The target is an XRE family transcriptional regulator from Alphaproteobacteria: MTEIERFRETVEKFIASKGMTPTQFGREYAADPLFVFQLRDGREPRTPTRQRILEAIAAPKPEKEQAA

The starting binder is an antibody Fv: VH: EVQLVESGGGLVQPGGSLRLSCAASGFTVSDFGMNWVRQAPGKGLEWVGEILFVDSPSTTHYAESVKGRFTISRDDSKNSLYLQMNSLKTEDTAVYYCARETLEPSSGGYYYYGMDPWGQGTTVTVSS VL: DIVMTQTPLSLSVTPGQPASISCKSSQSLQLSYGGGLINWVLQKPGQSPQRLIYEGSKRFSGVPDRFSGSGSGTDFTLKISRVEAEDVGVYYCMQDLLFPTFGQGTKLEIK

Structure prediction before any mutation:
């Protein structure tokens, strides 16, 4: 599995786990509503872009689900 | 069985407020993006707004026709979605639906999306 | 906002005959690998809307194969190869490139 394939798989799992459409992800994380579709089409984002997105995905924000 | 049930509709005067509820069953509302869509009498569908499932604070977006007047929220303890409608206008008269944004995997590991399910709708009438 | 324009607005079809509904968008919805960011939705009489087609041509689970979608760019078409009584209702196209907008709807009736 290539680095780009791993990145695409990470993005796809994120949008599935968050109930988020590919378009919504592109708008919110990549400033491009076509971003996920371009990944699916084999486009390879540059390393800084991938790193920024991976960091944004990993950043924890309390999702109210566990307001103890 | 996955269901959405809207409630809270009614008759209200222009300038008034209402809060609509959307109770979910068969799934956890906080796991999905959720939409409000409305349909004026004898008219087509109009998207009202969305609440994304993201870390807090939840991201919301609204149609220009309602921005600043309507607020979408979620209460995970009641597994419910809400639409707070303020400064209501006669053109807000409609049946209001909540709808879940559903992603299903396809062959090749890609997900596709669409609104499913939709609730039965609740009617809001804004009239003097 | 992206404007979605449907034609015809009303369609009366003899059972077993084909039906065709056109949707034009004010901006390109084109996907680089084909199709577009357009969904088709059906609202049967007295019911809530239900999903039919995504990405211009792909059927959601449970949608009969008599429904097919095609098109690219700004021009998209929904076809029903043989209309059945259960197909009556209002069909909407919806773009999902930006915040969603719907066409005006096409009412399908049985003649």
């Amino acid at each position: 599995m290539t680095e780009i394939e791993r990145f695409r798989e990470t993005v796809e799992k994120f949008i599935a786990s968050k109930g988020m459409t590919p378009t919504q992800f592109g708008r919110e994380y990549a400033a491009d509503p076509l971003f996920v579709f371009q990944l699916r089409d084999g486009r390879e984002p540059r390393t800084p872009t991938r790193q920024r997105i991976l960091e944004a995905i990993a950043a924890p924000k309390p999702e109210k689900e566990q307001a103890a | 069985e996955v269901q959405l049930v809207e409630s809270g509709g009614g008759l209200v005067q222009p300038g008034g407020s209402l809060r609509l509820s959307c109770a979910a069953s068969g799934f956890t509302v906080s796991d999905f993006g959720m939409n409000w869509v409305r349909q004026a009498p004898g008219k087509g569908l109009e998207w009202v707004g969305e609440i994304l499932f993201v870390d807090s604070p939840s991201t919301t977006h609204y149609a220009e026709s309602v921005k600043g007047r309507f607020t979408i929220s979620r209460d995970d303890s009641k597994n419910s979605l809400y639409l707070q409608m303020n400064s209501l206008k006669t053109e807000d008269t409609a049946v209001y639906y909540c709808a879940r944004e559903t992603l299903e995997p396809s062959s090749g590991g890609y997900y596709y999306y669409g609104m499913d399910p939709w609730g039965q709708g609740t009617t809001v009438t804004v009239s003097s | 906002d992206i404007v979605m324009t449907q034609t015809p607005l009303s369609l009366s079809v003899t059972p077993g005959q084909p039906a065709s509904i056109s949707c034009k968008s004010s901006q390109s919805l084109q996907l680089s690998y084909g199709g577009g960011l357009i969904n088709w939705v059906l609202q049967k009489p007295g019911q809530s809307p239900q999903r039919l087609i995504y990405e211009g041509s792909k059927r959601f689970s449970g949608v009969p194969d008599r429904f097919s979608g095609s098109g690219s760019g700004t021009d998209f078409t929904l076809k029903i190869s043989r209309v059945e009584a259960e197909d009556v209702g209002v069909y909407y196209c919806m773009q999902d490139l930006l915040f969603p907008t719907f066409g005006q709807g096409t009412k399908l009736e049985i003649k």

The site is mostly helical, taking in the target's stretch from R8 to E28, with its G19 to T21 loop, and another from P33 to D41. Antibody residues carry H: or L: for the heavy or light chain, target residues have no prefix, and numbering is sequential along each chain. All structures and binding effects here are model predictions, not experimental findings. Each mutant is compared with its parent, the best design so far.

What does H:S56Y + L:L31T do to the starting design? Predicted affinity decreases. CDR-H2 gains a bulky aromatic ring, while CDR-L1 trades leucine for a smaller, polar threonine. Neither parent nor mutant can be placed reliably on the target, so contacts offer no explanation.

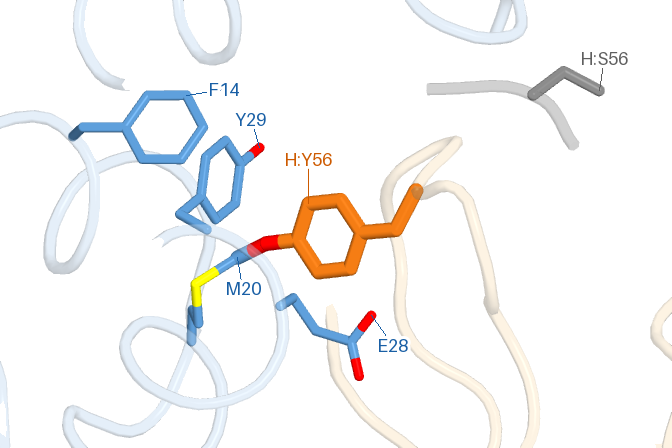
H:S56Y near target F14, M20, E28 and Y29, with the parent laid onto the mutant's pose, the old side chain gray, the new one orange and target residues blue. Dashes in these pictures mark polar contacts in a single prediction; a bond that most other predictions lack is treated as absent in the text.

Suppose both mutations fall in CDR-H2, as in H:L52Q + H:D55Y? This mutant is predicted to bind worse. A hydrophobic side chain turns polar and an acid turns aromatic, but with the binding mode uncertain, we cannot say what either meets.

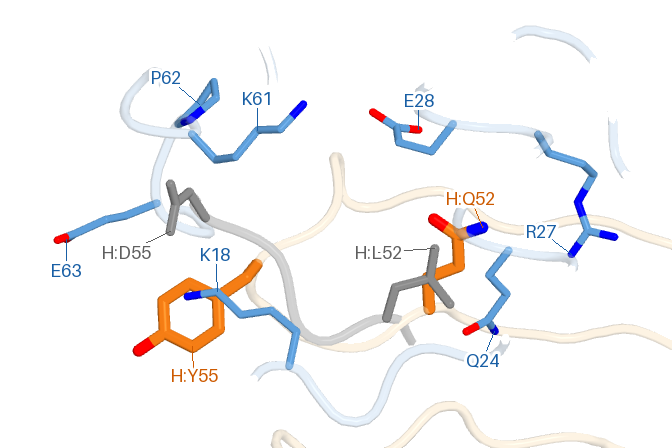
H:L52Q + H:D55Y with target residues including K18, Q24, R27 and E28.

How about H:L103G + L:F99Q? Predicted affinity stays about the same, and the parent is kept. CDR-H3 and CDR-L3 each give up a hydrophobic side chain. Without a dependable pose, this says little about their value in a settled interface.

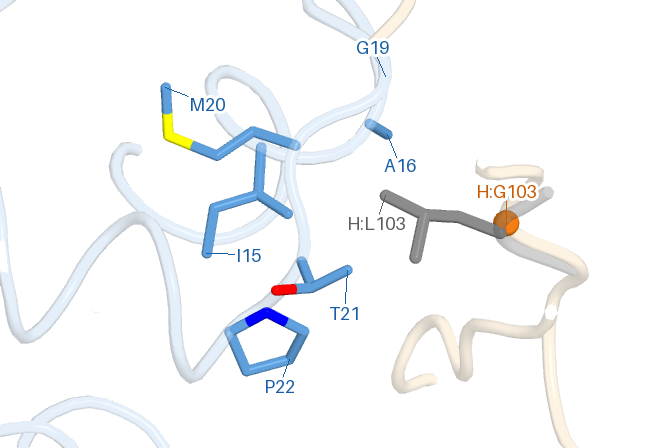
H:L103G beside target I15, A16 and G19 to P22.

What happens with the CDR-L1 neighbors L:L31V + L:S32E? Predicted affinity decreases. The loop receives a shorter, beta-branched side chain and a negative charge, but its position against the target remains unresolved.

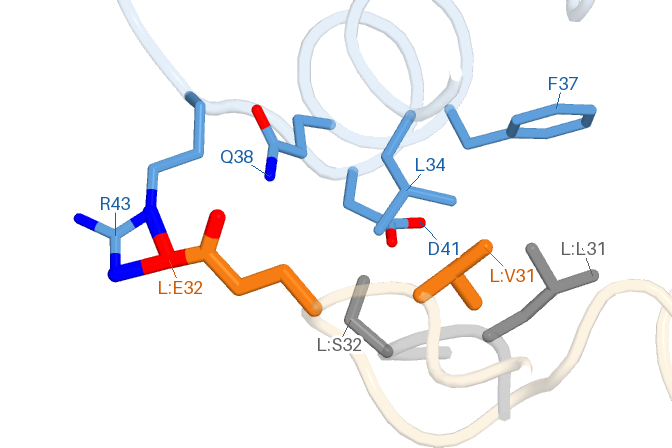
L:L31V + L:S32E with target L34, F37, Q38, D41 and R43.

And if two heavy-chain residues grow, in H:G33Y + H:Y111W? The mutant is predicted to bind worse, so the starting design remains the parent. CDR-H1 loses a flexible glycine and CDR-H3 gains a larger ring system. Crowding is conceivable, though there is no trustworthy pose to check.

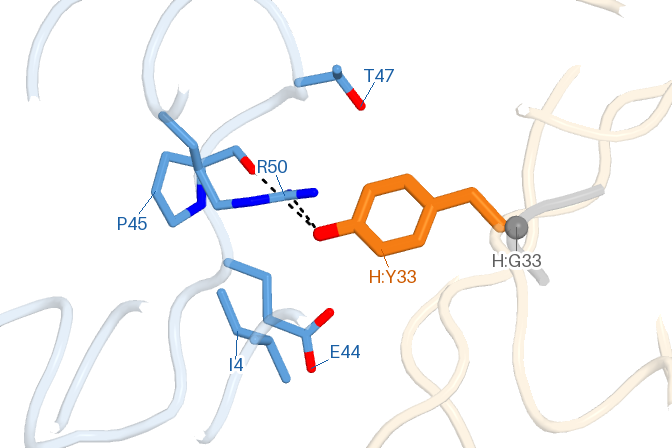
H:G33Y near target I4, E44, P45, T47 and R50, with the parent laid onto the mutant's pose.

What do you expect from H:G33A + H:V54T? Predicted affinity increases, and this becomes the parent. A credible pose now appears, in which H:A33 makes a backbone-to-backbone hydrogen bond with target G19, while H:T54 in CDR-H2 has no lasting contact. Alanine may steady the backbone without the bulk of the tyrosine tried earlier, although the two mutations cannot be credited separately.

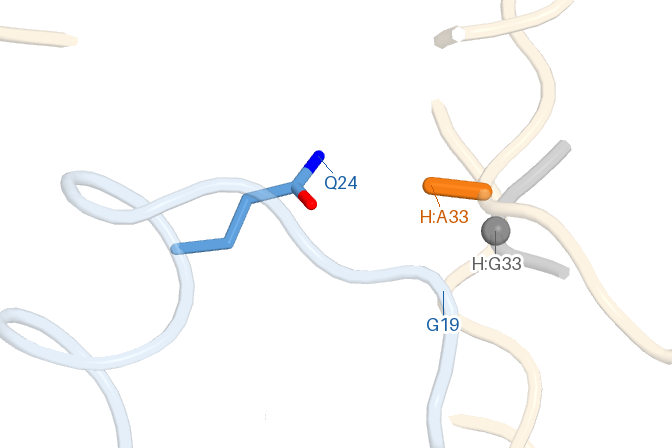
H:G33A with target G19 and Q24.

How does this parent respond to two new aromatic side chains, L:L37F + L:E55W? Predicted affinity decreases sharply. In the parent, L:L37 of CDR-L1 rests against target F37, and L:E55 of CDR-L2 grazes F37 and R40. The mutant no longer has a reliable pose. Aromatic rings can pair well with phenylalanine, but there may be too little room here for these two.

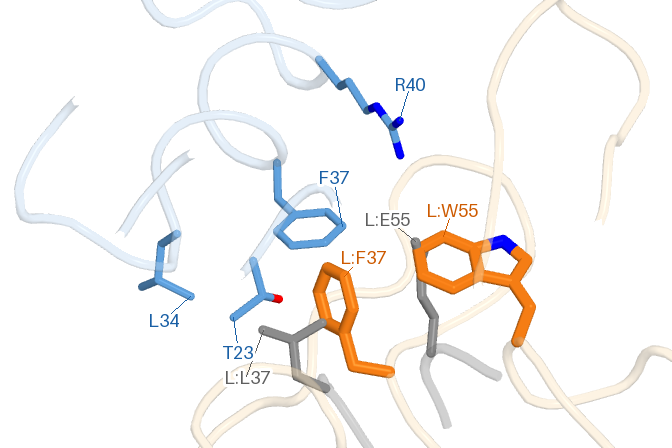
L:L37F + L:E55W with target T23, L34, F37 and R40.

What if one loop loses a proline and another gains one, in H:P57H + L:Y33P? The mutant is predicted to bind better, and both mutations are carried forward. In CDR-H2, H:P57 lies against target E65, whereas the histidine only brushes P62. In CDR-L1, L:Y33 contacts F37 and D41, whereas the proline just reaches D41. Elsewhere, H:D55 gains a backbone hydrogen bond to Y29, and H:L52 loses contact with E28. Since both mutated residues touch the target less, the benefit may come from altered loop shape.

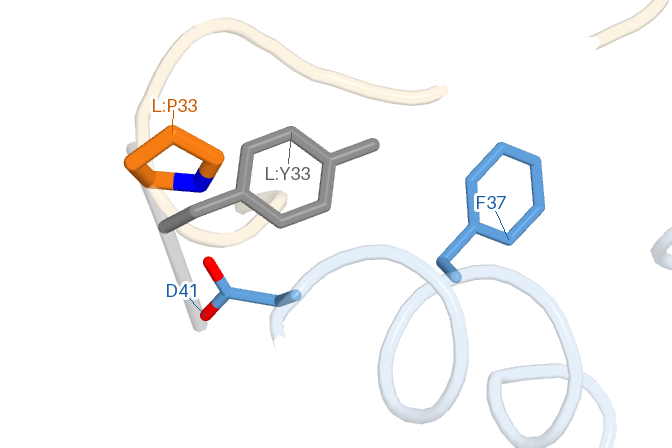
L:Y33P with target F37 and D41.

Where does H:D55G + H:Y110Q take us? Predicted affinity is essentially unchanged, so the parent stays. Glycine gives up the bond to target Y29 and the packing against Y29 and A56, merely skimming K18 and A59. H:Q110 still leans on R40, but lacks the tyrosine's contact with R8 and its hydrogen bond to the R40 backbone. H:L103 gains contact with A16. The lost interactions seem either dispensable or offset.

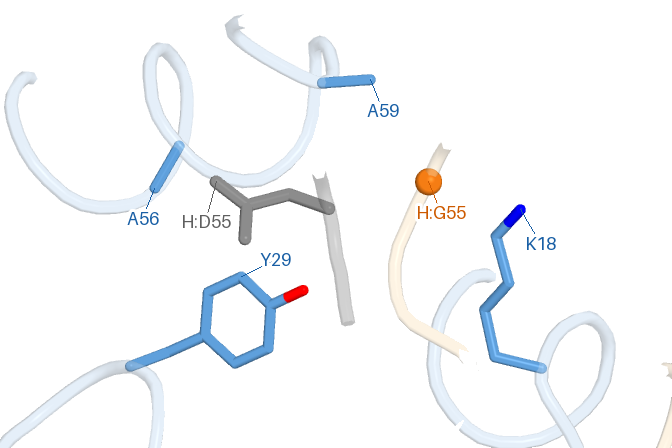
H:D55G with target K18, Y29, A56 and A59.

Does H:H57L + H:E101Y shift the balance? This mutant is predicted to bind about as well as the parent and is not kept. Leucine sits more closely against target P62, and tyrosine in CDR-H3 contacts T21 just as glutamate does, suggesting that this contact needs no charge. Meanwhile, the backbone bond from H:D55 to Y29 disappears.

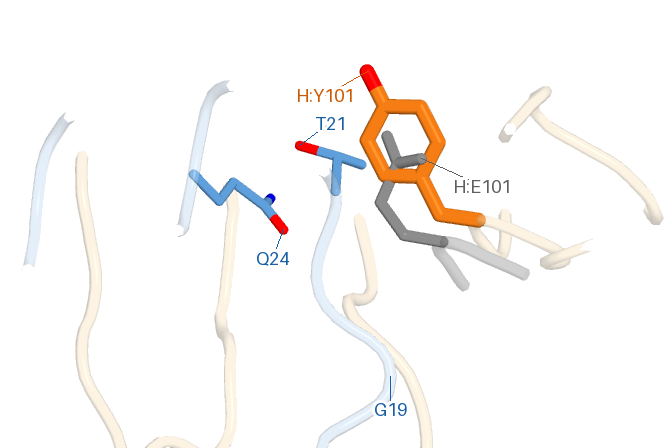
H:E101Y with target G19, T21 and Q24.

What comes of replacing prolines in CDR-H3 and CDR-L3, with H:P105L + L:P100R? Predicted affinity increases, giving a new parent. Neither proline has a persistent target contact, nor does H:L105, and L:R100 only grazes T21. Elsewhere, H:Y113 settles against F37, while the backbone bonds from H:D55 to Y29 and L:D96 to T23 are lost. Relaxing one or both loops may allow better aromatic packing, an indirect effect we cannot assign to either mutation.

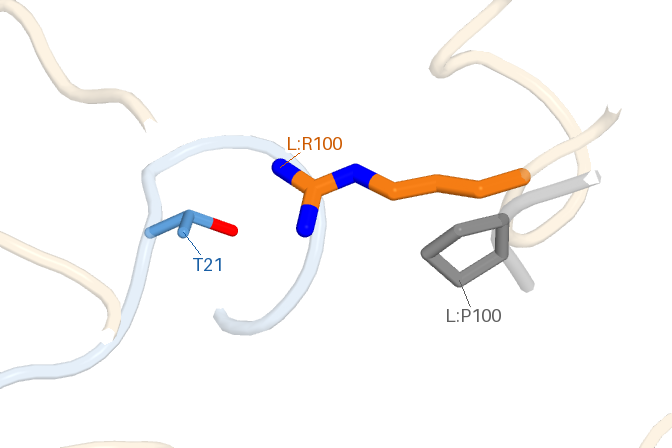
L:P100R with target T21.

How would you rate L:Q30Y + L:F99E? It is predicted to bind much worse. L:Y30, like the glutamine, only brushes target L34. L:F99 lies against R27, but the glutamate holds no steady contact, and H:Y113 loses its hydrogen bond to T23. An acid might seem a natural partner for arginine, yet arginine's flat guanidinium group and long stem also suit an aromatic ring. Losing that packing probably contributes.

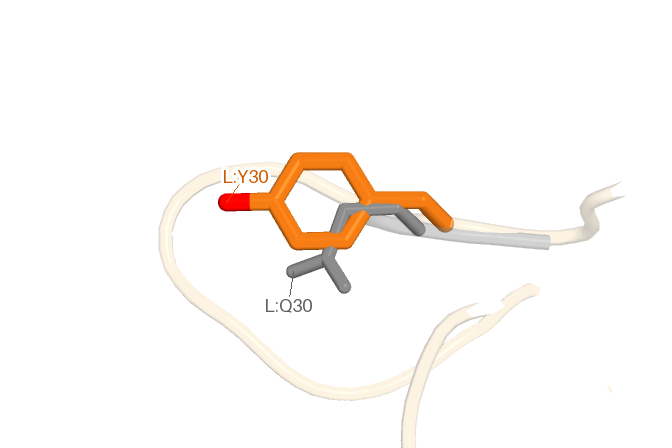
L:Q30Y, with no target residue close enough to be drawn.

What about changing two CDR-H1 phenylalanines, in H:F27V + H:F32W? Predicted affinity hardly moves, and the parent stands. Neither H:F27 nor its replacement engages the target, and H:W32 skims K18 and G19 as the phenylalanine does. A new contact between H:T54 and E28 brings no evident net benefit.

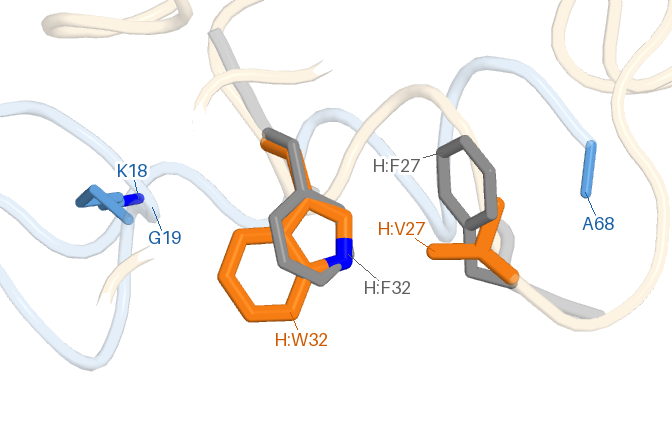
H:F27V + H:F32W with target K18, G19 and A68.

How does H:D31N + H:Y110G fare? Predicted affinity decreases. H:N31 keeps the aspartate's faint contact with target K18 and G19. H:Y110 rests on R40, whereas glycine only just reaches E12 and R40. H:Y113 also leaves F37, though H:D55 gains contact with A59. Since the earlier mutant containing H:Y110Q holds its ground, this position may need a side chain long enough to lie along R40, aromatic or otherwise.

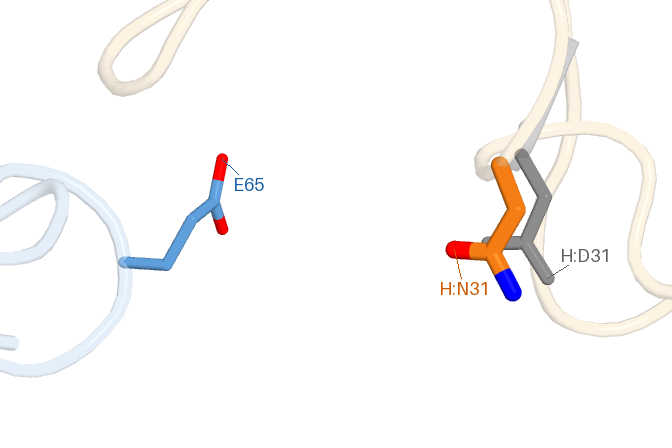
H:D31N with target E65.

What if the light-chain pair we enlarged earlier becomes L:L37A + L:E55P? The mutant is predicted to bind far worse. Both parent residues now press against target F37, and neither replacement keeps a steady contact. H:Y113 loses its F37 packing and its bond to T23, and L:S32 loses its hydrogen bond to D41, although L:D96 regains its backbone bond to T23. With both larger and smaller pairs faring badly, this patch seems to demand a close fit; proline may also distort CDR-L2.

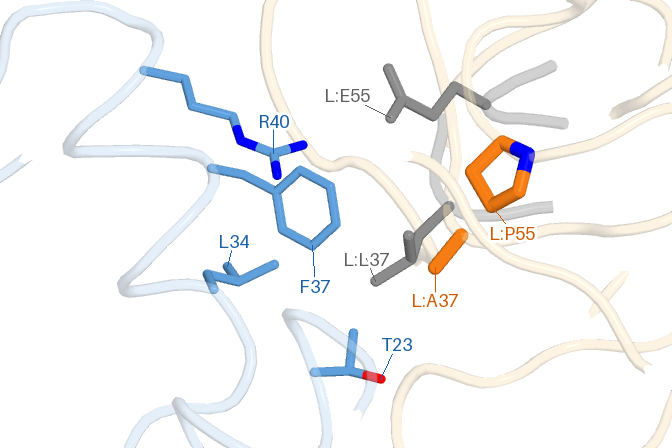
L:L37A + L:E55P with target T23, L34, F37 and R40.

What follows from H:E101D + L:F99R? There is a large decrease in predicted affinity. H:D101 retains the contact with target T21 and adds a hydrogen bond to Q24, but L:R99 loses the phenylalanine's hold on R27, perhaps partly through charge repulsion. H:Y113 also comes off F37. New contacts from H:T54 to E28, H:D55 to Y29 and L:D96 to T23 do not compensate. Two oppositely charged replacements now point to the L:F99 ring as important, though neither is tested alone. The neutral result with L:F99Q comes from a parent with no settled pose to lose.

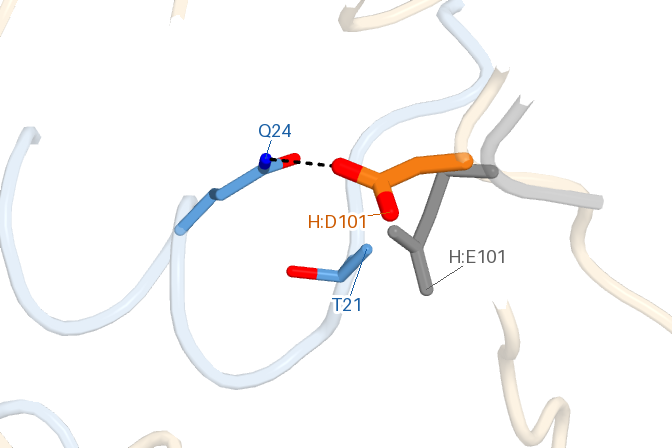
H:E101D with target T21 and Q24.

The best design overall therefore carries H:G33A + H:V54T + H:P57H + H:P105L + L:Y33P + L:P100R. It is predicted to bind far better than the start, with moderate confidence in the modelled interface.

Its sequence is: VH: EVQLVESGGGLVQPGGSLRLSCAASGFTVSDFAMNWVRQAPGKGLEWVGEILFTDSHSTTHYAESVKGRFTISRDDSKNSLYLQMNSLKTEDTAVYYCARETLELSSGGYYYYGMDPWGQGTTVTVSS VL: DIVMTQTPLSLSVTPGQPASISCKSSQSLQLSPGGGLINWVLQKPGQSPQRLIYEGSKRFSGVPDRFSGSGSGTDFTLKISRVEAEDVGVYYCMQDLLFRTFGQGTKLEIK

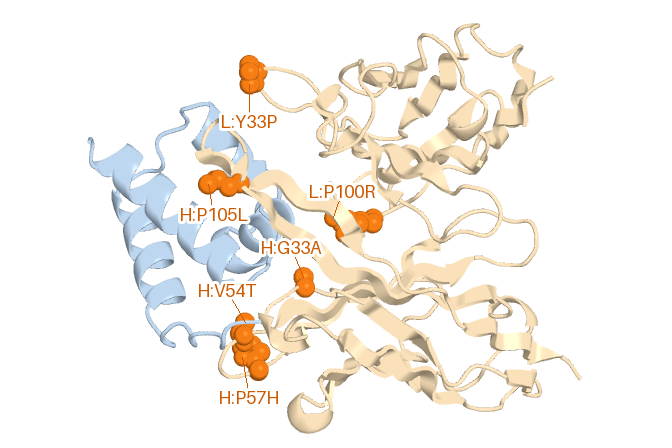
The whole final complex, with the target pale blue, the binder pale orange and side chains that differ from the start as orange spheres.

So what does this target want from a binder? The predictions favor closely fitted packing around target F37, supplied by L:L31, L:L37, L:E55 and H:Y113, whose tyrosine also contacts T21 and P22 and hydrogen bonds to T23. They favor an aromatic ring at L:F99 against R27, a substantial side chain at H:Y110 against R40, and a small residue at H:A33, whose backbone meets G19.

In the final model, leucines extend the interface: H:L103 covers I15, G19 and M20, H:L52 meets Q24 and E28, and L:L97 meets P33 and L34. Acids form salt bridges, H:E50 with R27 and the apparently replaceable H:D55 with K18. Hydrogen bonds join H:E50 to Q24, framework H:H61 to E28 and L:S32 to D41.

The predictions argue against enlarging or shrinking L:L37 and L:E55 together, putting a charge in place of L:F99, or cutting H:Y110 back to glycine. Proline changes in loops at the edge of the interface look worth exploring. Because every mutant carries paired mutations, each preference for a single position remains an inference.